# Replacements in a nanobody against a Phnomibacter monooxygenase

Our target is the antibiotic biosynthesis monooxygenase from Phnomibacter.

Target sequence: MQPLTRVVKLTLMPEHIEAFRQIFQEHKQHIAAFEGCLELNAYQDNQEPHVFFTISRWSHTQALDNYRYSEFFKLLWSRVKPMFAAKAVAHSMTVV

Starting nanobody, numbered sequentially rather than by an antibody scheme: EVQLVESGGGLVQAGGSLRLSCVASGITVSSRYMAWYRQPPGNERDWVATIHKSTLRYADSVKGRFTVSRDNAKNTLYLQMNSLEPEDTATYYCWDIGKDIWGQGTLVTVSS

Predicted starting complex, target first:
Amino acid sequence: MQPLTRVVKLTLMPEHIEAFRQIFQEHKQHIAAFEGCLELNAYQDNQEPHVFFTISRWSHTQALDNYRYSEFFKLLWSRVKPMFAAKAVAHSMTVV
Amino acid sequence: EVQLVESGGGLVQAGGSLRLSCVASGITVSSRYMAWYRQPPGNERDWVATIHKSTLRYADSVKGRFTVSRDNAKNTLYLQMNSLEPEDTATYYCWDIGKDIWGQGTLVTVSS
């Protein structure tokens, strides 16, 4: 089993910051309960409050894919994507 | 048209039990990704439990006390709630995730 870390940078329109925070708070435990999700946190940039990073750790690639292609993720993404001021940037990474 | 109707809420003393029902029409619950959420008074809605195929997941706050099940013949999702505490007071909703359809909710009040 080869764990991976997934980082997603989200750049929001300023008027959507609070709505995004509420959506994440409402669903964060549901996301963290997916099989193979080892950790999940969201961070707000201290200098640019419209910028958020989600950092999650997954037991293996298929676990992340099962979440990312779920009906649950598709619904959440459809709700948050219109809030973005820039395209989301994501990296899947292995500890060195 | 998809419809979800919750029932079974009410007033119960701490330590008591309730079983909530979510009767579905327009979908077949056995094939759907379904969830229970709750909204405590004056607070945001929180995830409680999920059922998808044979997989069951529970929020930490309810593990060991709440159980999700379904009756495919009655097209009904259940939430069995045991050892209720005042902090469980909320309006409980069932949700078809893929259709993004919520029920209207059923109020559970747990008194000390």

Every structure and binding effect I describe is computed, and none has been tested by experiment.

## Step 1: D100Y

We set the D100Y variant against the starting design, and its predicted binding is far inferior. D100, in the binder's CDR3 loop, rests against target L75 and forms a salt bridge with target R79. With tyrosine there, no reliable complex emerges. Losing the charge and adding a bulky ring could both hurt. We keep the starting design.

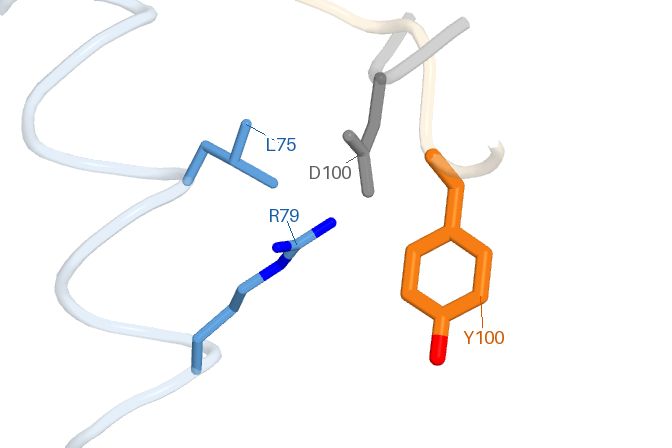
D100Y is laid onto the earlier pose, with the old side chain gray, the new one orange, and target L75 and R79 blue. Each close-up shows one of several predicted models, with close polar atoms joined by dashes; the discussion ignores those that don't recur across predictions.

## Step 2: I97L+D100P

My guess from the modeling is that I97L+D100P greatly weakens binding. Both replacements fall in CDR3, where I97 lies against target F72 and D100 meets target L75 and R79. The variant cannot be placed with confidence. Proline removes the charge and restricts the backbone, but this pair alone cannot tell us which replacement matters. We take neither.

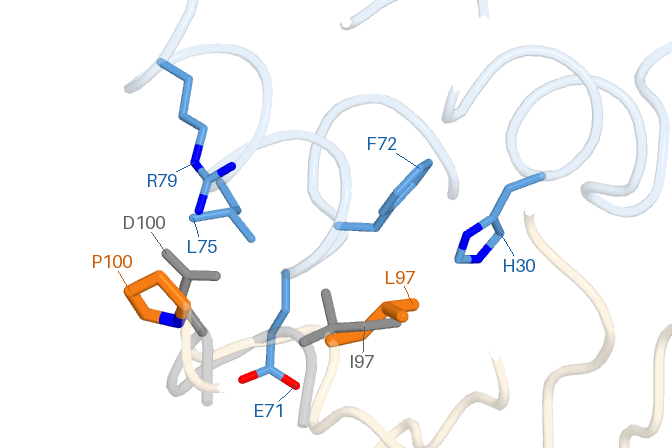
I97L+D100P is overlaid on the earlier pose beside target H30, E71, F72, L75 and R79.

## Step 3: I97L

The predicted binding verdict for I97L alone is roughly steady. Leucine keeps the contact with target F72 and also reaches E71. Elsewhere, binder E44 picks up target Q25, while binder W95 loses target H27. Either hydrophobic isomer seems to suit the target's phenyl ring, which points to proline as the trouble in the previous step. We stay with isoleucine.

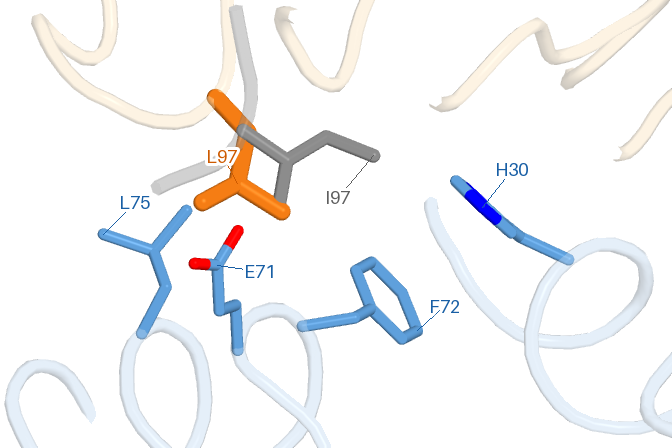
I97L appears with target H30, E71, F72 and L75.

## Step 4: S31N

We assess S31N, and the prediction is strongly beneficial. Neither serine nor asparagine at this CDR1 position makes a lasting contact with the target, so the contacts do not explain the gain. An effect on loop shape is possible, though speculative. This becomes the best design so far.

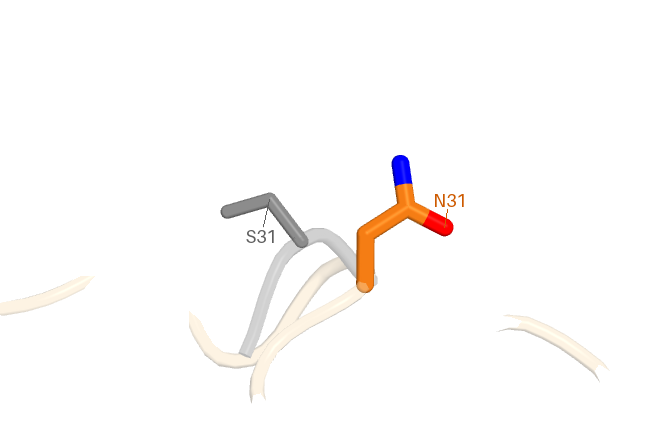
S31N is shown with no target residue close enough to draw.

## Step 5: R57G

Put simply, R57G is expected to make this binder stick far less tightly. In CDR2, R57 lies against target A33 and hydrogen bonds to its backbone. Glycine has no side chain to reach that far, and both contacts go. The salt bridge from binder D100 to target R79 also disappears, suggesting that the disturbance spreads across the interface. We keep arginine.

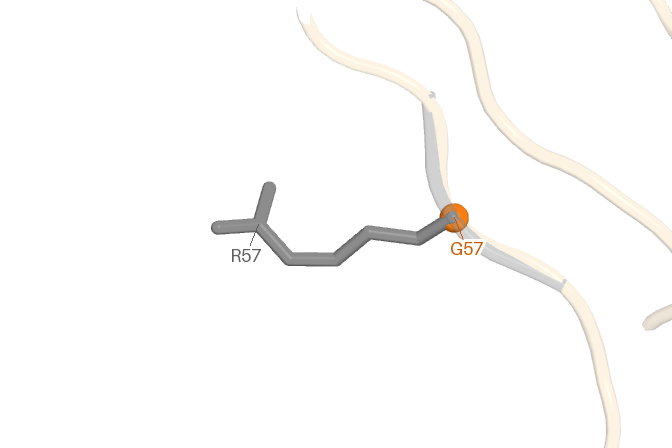
R57G is shown with the old binder laid onto the new pose and no target residue near enough to draw.

## Step 6: V29I+G98Y

Set against the best design so far, V29I+G98Y is far inferior in predicted binding. Position 29, in CDR1, has no stable target contact before or after. In CDR3, G98 only grazes target E71, whereas tyrosine hydrogen bonds to it and presses against both E71 and L75. Binder I97 and D100 also gain packing, on target L75 and R79 respectively.

But binder R57 loses its hold on target A33, and binder E44 leaves target Q22. My reading is that the gains around CDR3 come at the expense of contacts elsewhere, though neither replacement is isolated. We drop both.

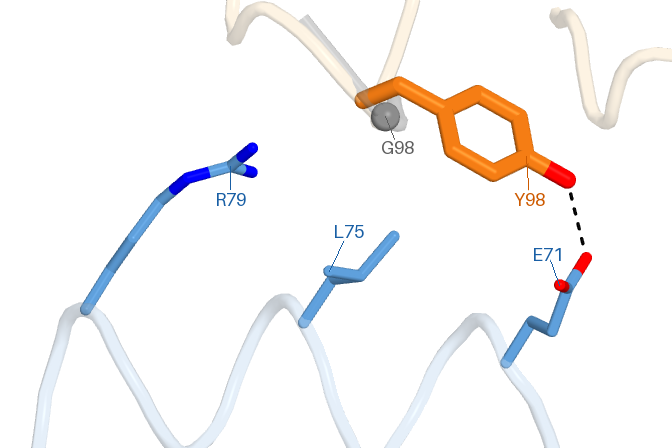
G98Y appears with target E71, L75 and R79, with the old binder laid onto the new pose.

## Step 7: D100F

I expect from the calculation that D100F sharply weakens binding. Aspartate's contacts with target L75 and R79 give way to a complex too uncertain to interpret. Phenylalanine might seem a natural partner for leucine, but, like tyrosine, it offers the neighboring arginine no negative charge. Aspartate stays.

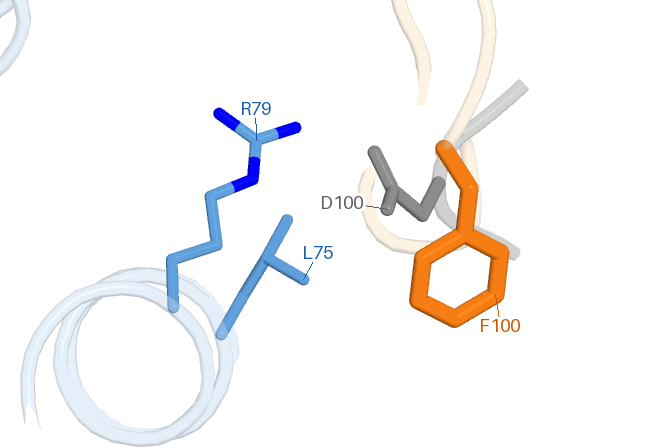
D100F is overlaid on the earlier pose near target L75 and R79.

## Step 8: Y33I

For Y33I, the computed verdict is much worse binding. Y33, in CDR1, hydrogen bonds to target H30 and nestles among the rings of H30, F34 and F72. The isoleucine variant finds no convincing placement. A shorter side chain with neither ring nor hydroxyl probably serves this aromatic patch poorly, and we retain tyrosine.

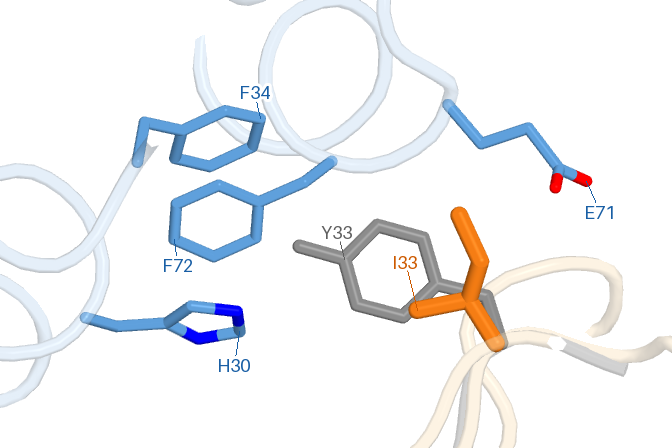
Y33I is laid onto the earlier pose among target H30, F34, E71 and F72.

## Step 9: H52N+S54D

We evaluate H52N+S54D, and the pair is predicted to be beneficial. Both sit in CDR2. H52 only brushes target E71, and asparagine makes no persistent contact; position 54 makes none in either form. Binder E44 also loses target Q22. These contacts do not account for the improvement, and we cannot divide the credit. Both replacements join S31N in the best design so far.

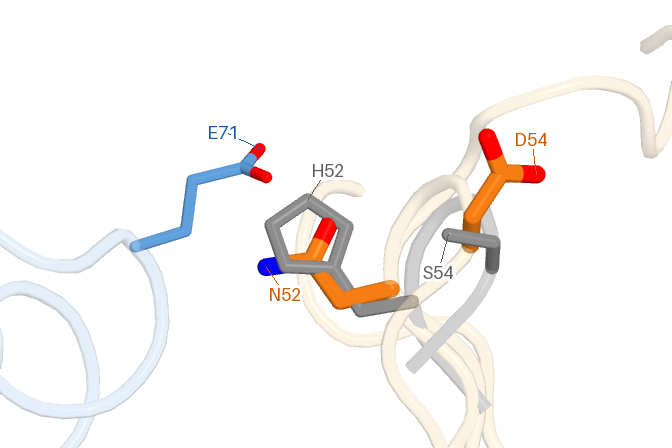
H52N+S54D is shown with target E71.

## Step 10: G98F

In plain terms, G98F makes the modeled binder stick much less tightly. Glycine just skims target E71, and with phenylalanine we get no trustworthy arrangement. Both variants with a large ring here have now fared badly, so CDR3 may need glycine's small size or backbone freedom. We keep glycine.

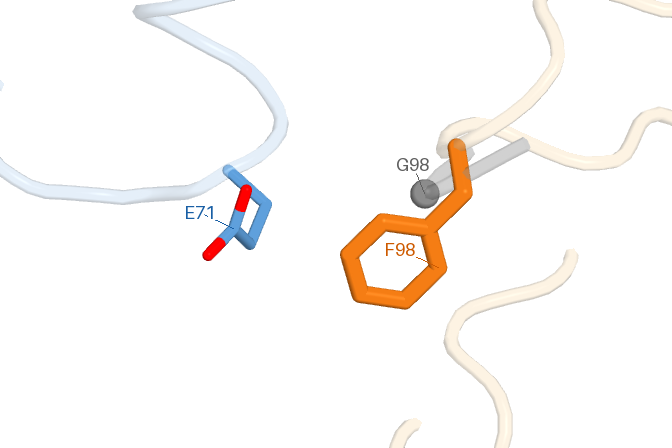
G98F is shown beside target E71.

## Step 11: D100I

Compared with the best design so far, D100I has far inferior predicted binding. In our current design, D100 touches target L75 without a steady salt bridge to R79. Even so, isoleucine, ordinarily a good match for leucine, leaves the binder without a dependable placement. I infer that aspartate offers more than packing, perhaps through its charge or its effect on the loop. It stays.

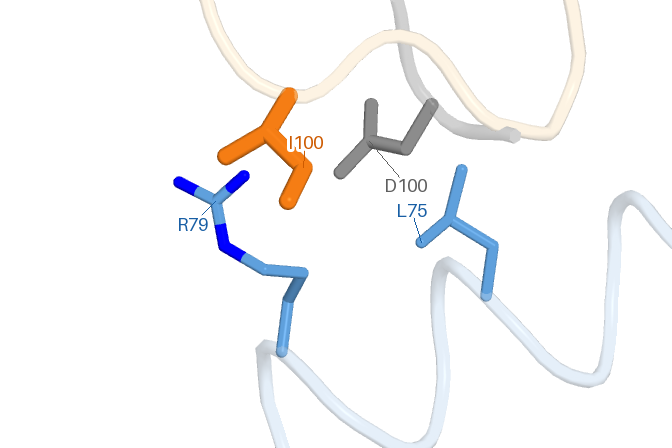
D100I is superimposed on the earlier pose with target L75 and R79.

## Step 12: D100P

My guess, going by the prediction, is that D100P severely weakens binding. Where aspartate sat against target L75, we now have no reliable interface to inspect. This time proline acts without I97L, so it is enough to cause the loss, possibly by removing the charge or distorting CDR3. We discard it.

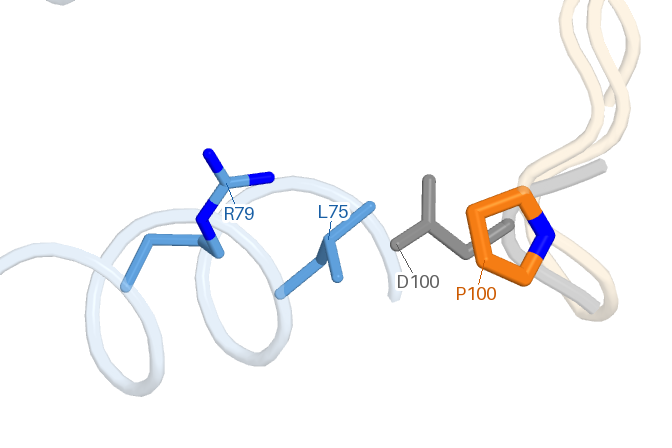
D100P is laid onto the earlier pose next to target L75 and R79.

## Step 13: Y33N+I97M

The modeled verdict on Y33N+I97M is worsened binding. At binder position 33, asparagine gives up the hydrogen bond to target H30 and the packing against H30 and F72, bonding to E71 instead. At position 97, methionine keeps target F72 and trades E71 for H30 and L75. Binder T50 also gains packing against target H30.

The new contacts may fail to make up for the tyrosine ring, although methionine could contribute to the decline. Neither replacement goes forward.

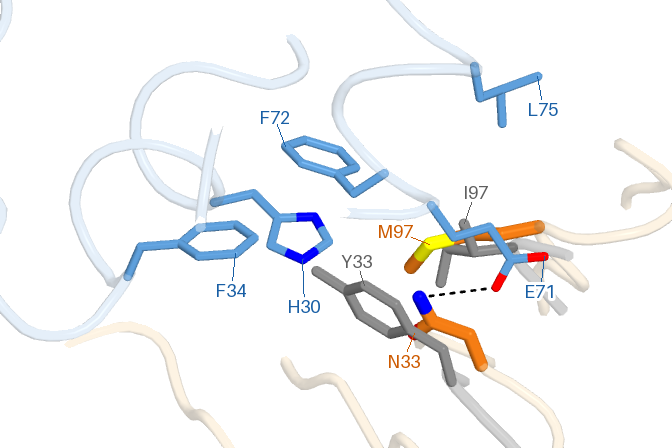
Y33N+I97M appears with target H30, F34, E71, F72 and L75.

## Step 14: D100Y

We set D100Y against the best design so far, now carrying S31N+H52N+S54D, and predicted binding is again far inferior. Aspartate contacts target L75, while the tyrosine variant has no credible bound arrangement. The changes in CDR1 and CDR2 have apparently made this position no more tolerant, so D100 remains.

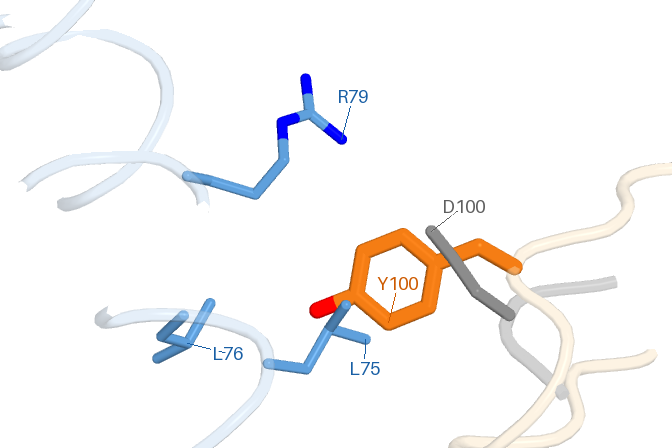
D100Y is overlaid on the earlier pose with target L75, L76 and R79.

## Step 15: R57L

Put simply, R57L is predicted to loosen the binder's grip greatly. In the current design, R57 leans on target A33, and with leucine the complex becomes uncertain. Hydrophobic bulk thus seems no remedy for what glycine lacked. Arginine's reach and charged tip probably matter here, near the acidic target residue E35, and we keep it.

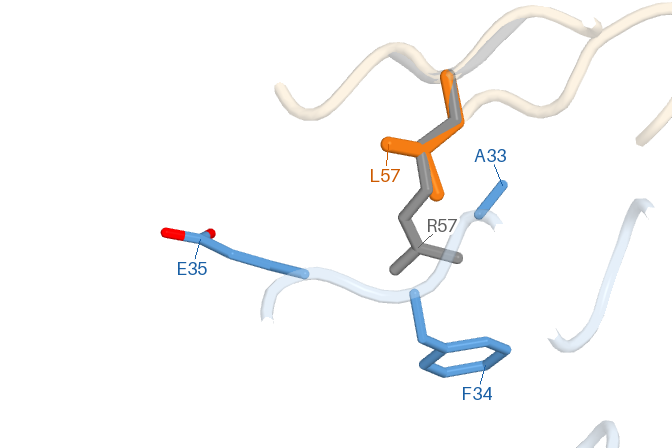
R57L is laid onto the earlier pose beside target A33, F34 and E35.

## Step 16: Y33H+G98A

Against the best design so far, Y33H+G98A is inferior in computed binding. Histidine preserves the hydrogen bond to target H30 but loses tyrosine's packing against H30 and F72. Alanine, like glycine, scarcely reaches target E71. This suggests that the hydrogen bond alone is insufficient at binder position 33, though alanine may carry its own cost. We leave both behind.

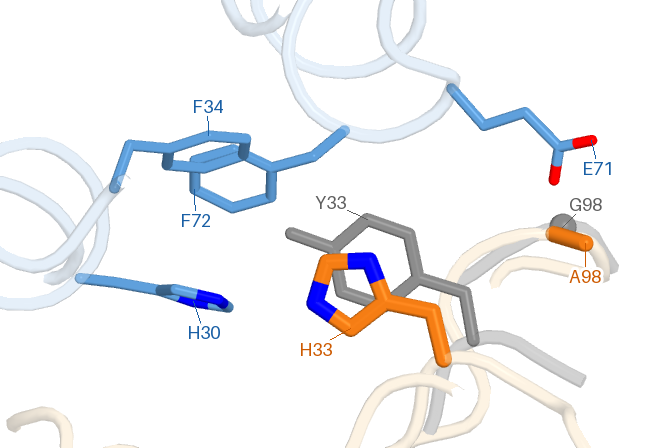
Y33H+G98A is shown with target H30, F34, E71 and F72.

## Step 17: A59L

My expectation from the model is that A59L strengthens binding. Alanine at this CDR2 position hardly touches target Q29, while leucine settles against it. The longer side chain plausibly extends the packing that binder W47 already makes on that glutamine. We carry A59L forward.

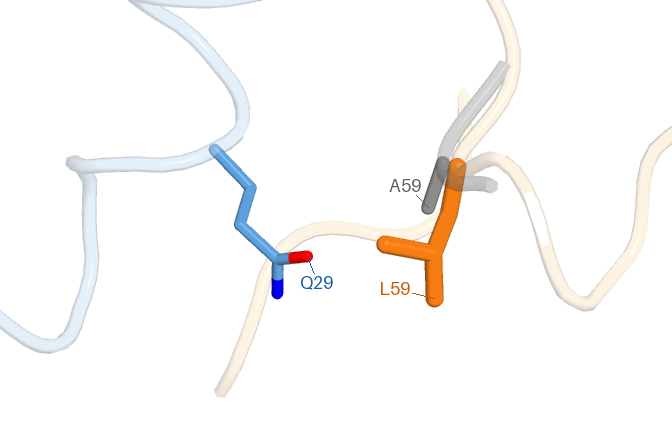
A59L is shown beside target Q29.

## The resulting design: S31N+H52N+S54D+A59L

The best design overall carries S31N+H52N+S54D+A59L. It is predicted to bind far better than the start, and its interface is modeled with confidence.

Final sequence: EVQLVESGGGLVQAGGSLRLSCVASGITVSNRYMAWYRQPPGNERDWVATINKDTLRYLDSVKGRFTVSRDNAKNTLYLQMNSLEPEDTATYYCWDIGKDIWGQGTLVTVSS

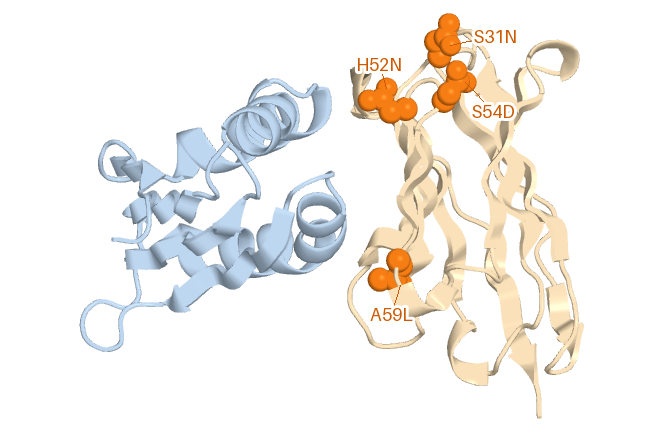
The whole final complex shows the target in pale blue, the binder in pale orange, and the side chains of S31N+H52N+S54D+A59L as orange spheres.

## What this target wants from a binder

The predictions favor an aromatic and hydrophobic center laid across the target's helices. Binder Y33 both hydrogen bonds to target H30 and packs against H30 and F72, and every variant lacking it fares worse. At binder position 97, isoleucine or leucine covers target F72 about equally well.

Other binder residues carry the modeled interface but were never varied. Y37 and T50 hydrogen bond to target H30, W47 spans target Q29, H30 and A33, W95 meets target H27, F72 and L75, and R45 pairs with target E26.

Around that center, the predictions favor complementary charges. In the final model, binder D100 bridges to target R79, while binder R57 bonds to the backbone of target A33 and bridges to E35. They argue against aromatic residues, isoleucine or proline at binder position 100, glycine or leucine at 57, and large rings at 98.

The predicted gains lie at the margins of the site: leucine at binder position 59 to reach target Q29, and the polar replacements S31N and H52N+S54D, whose benefit the contacts leave unexplained.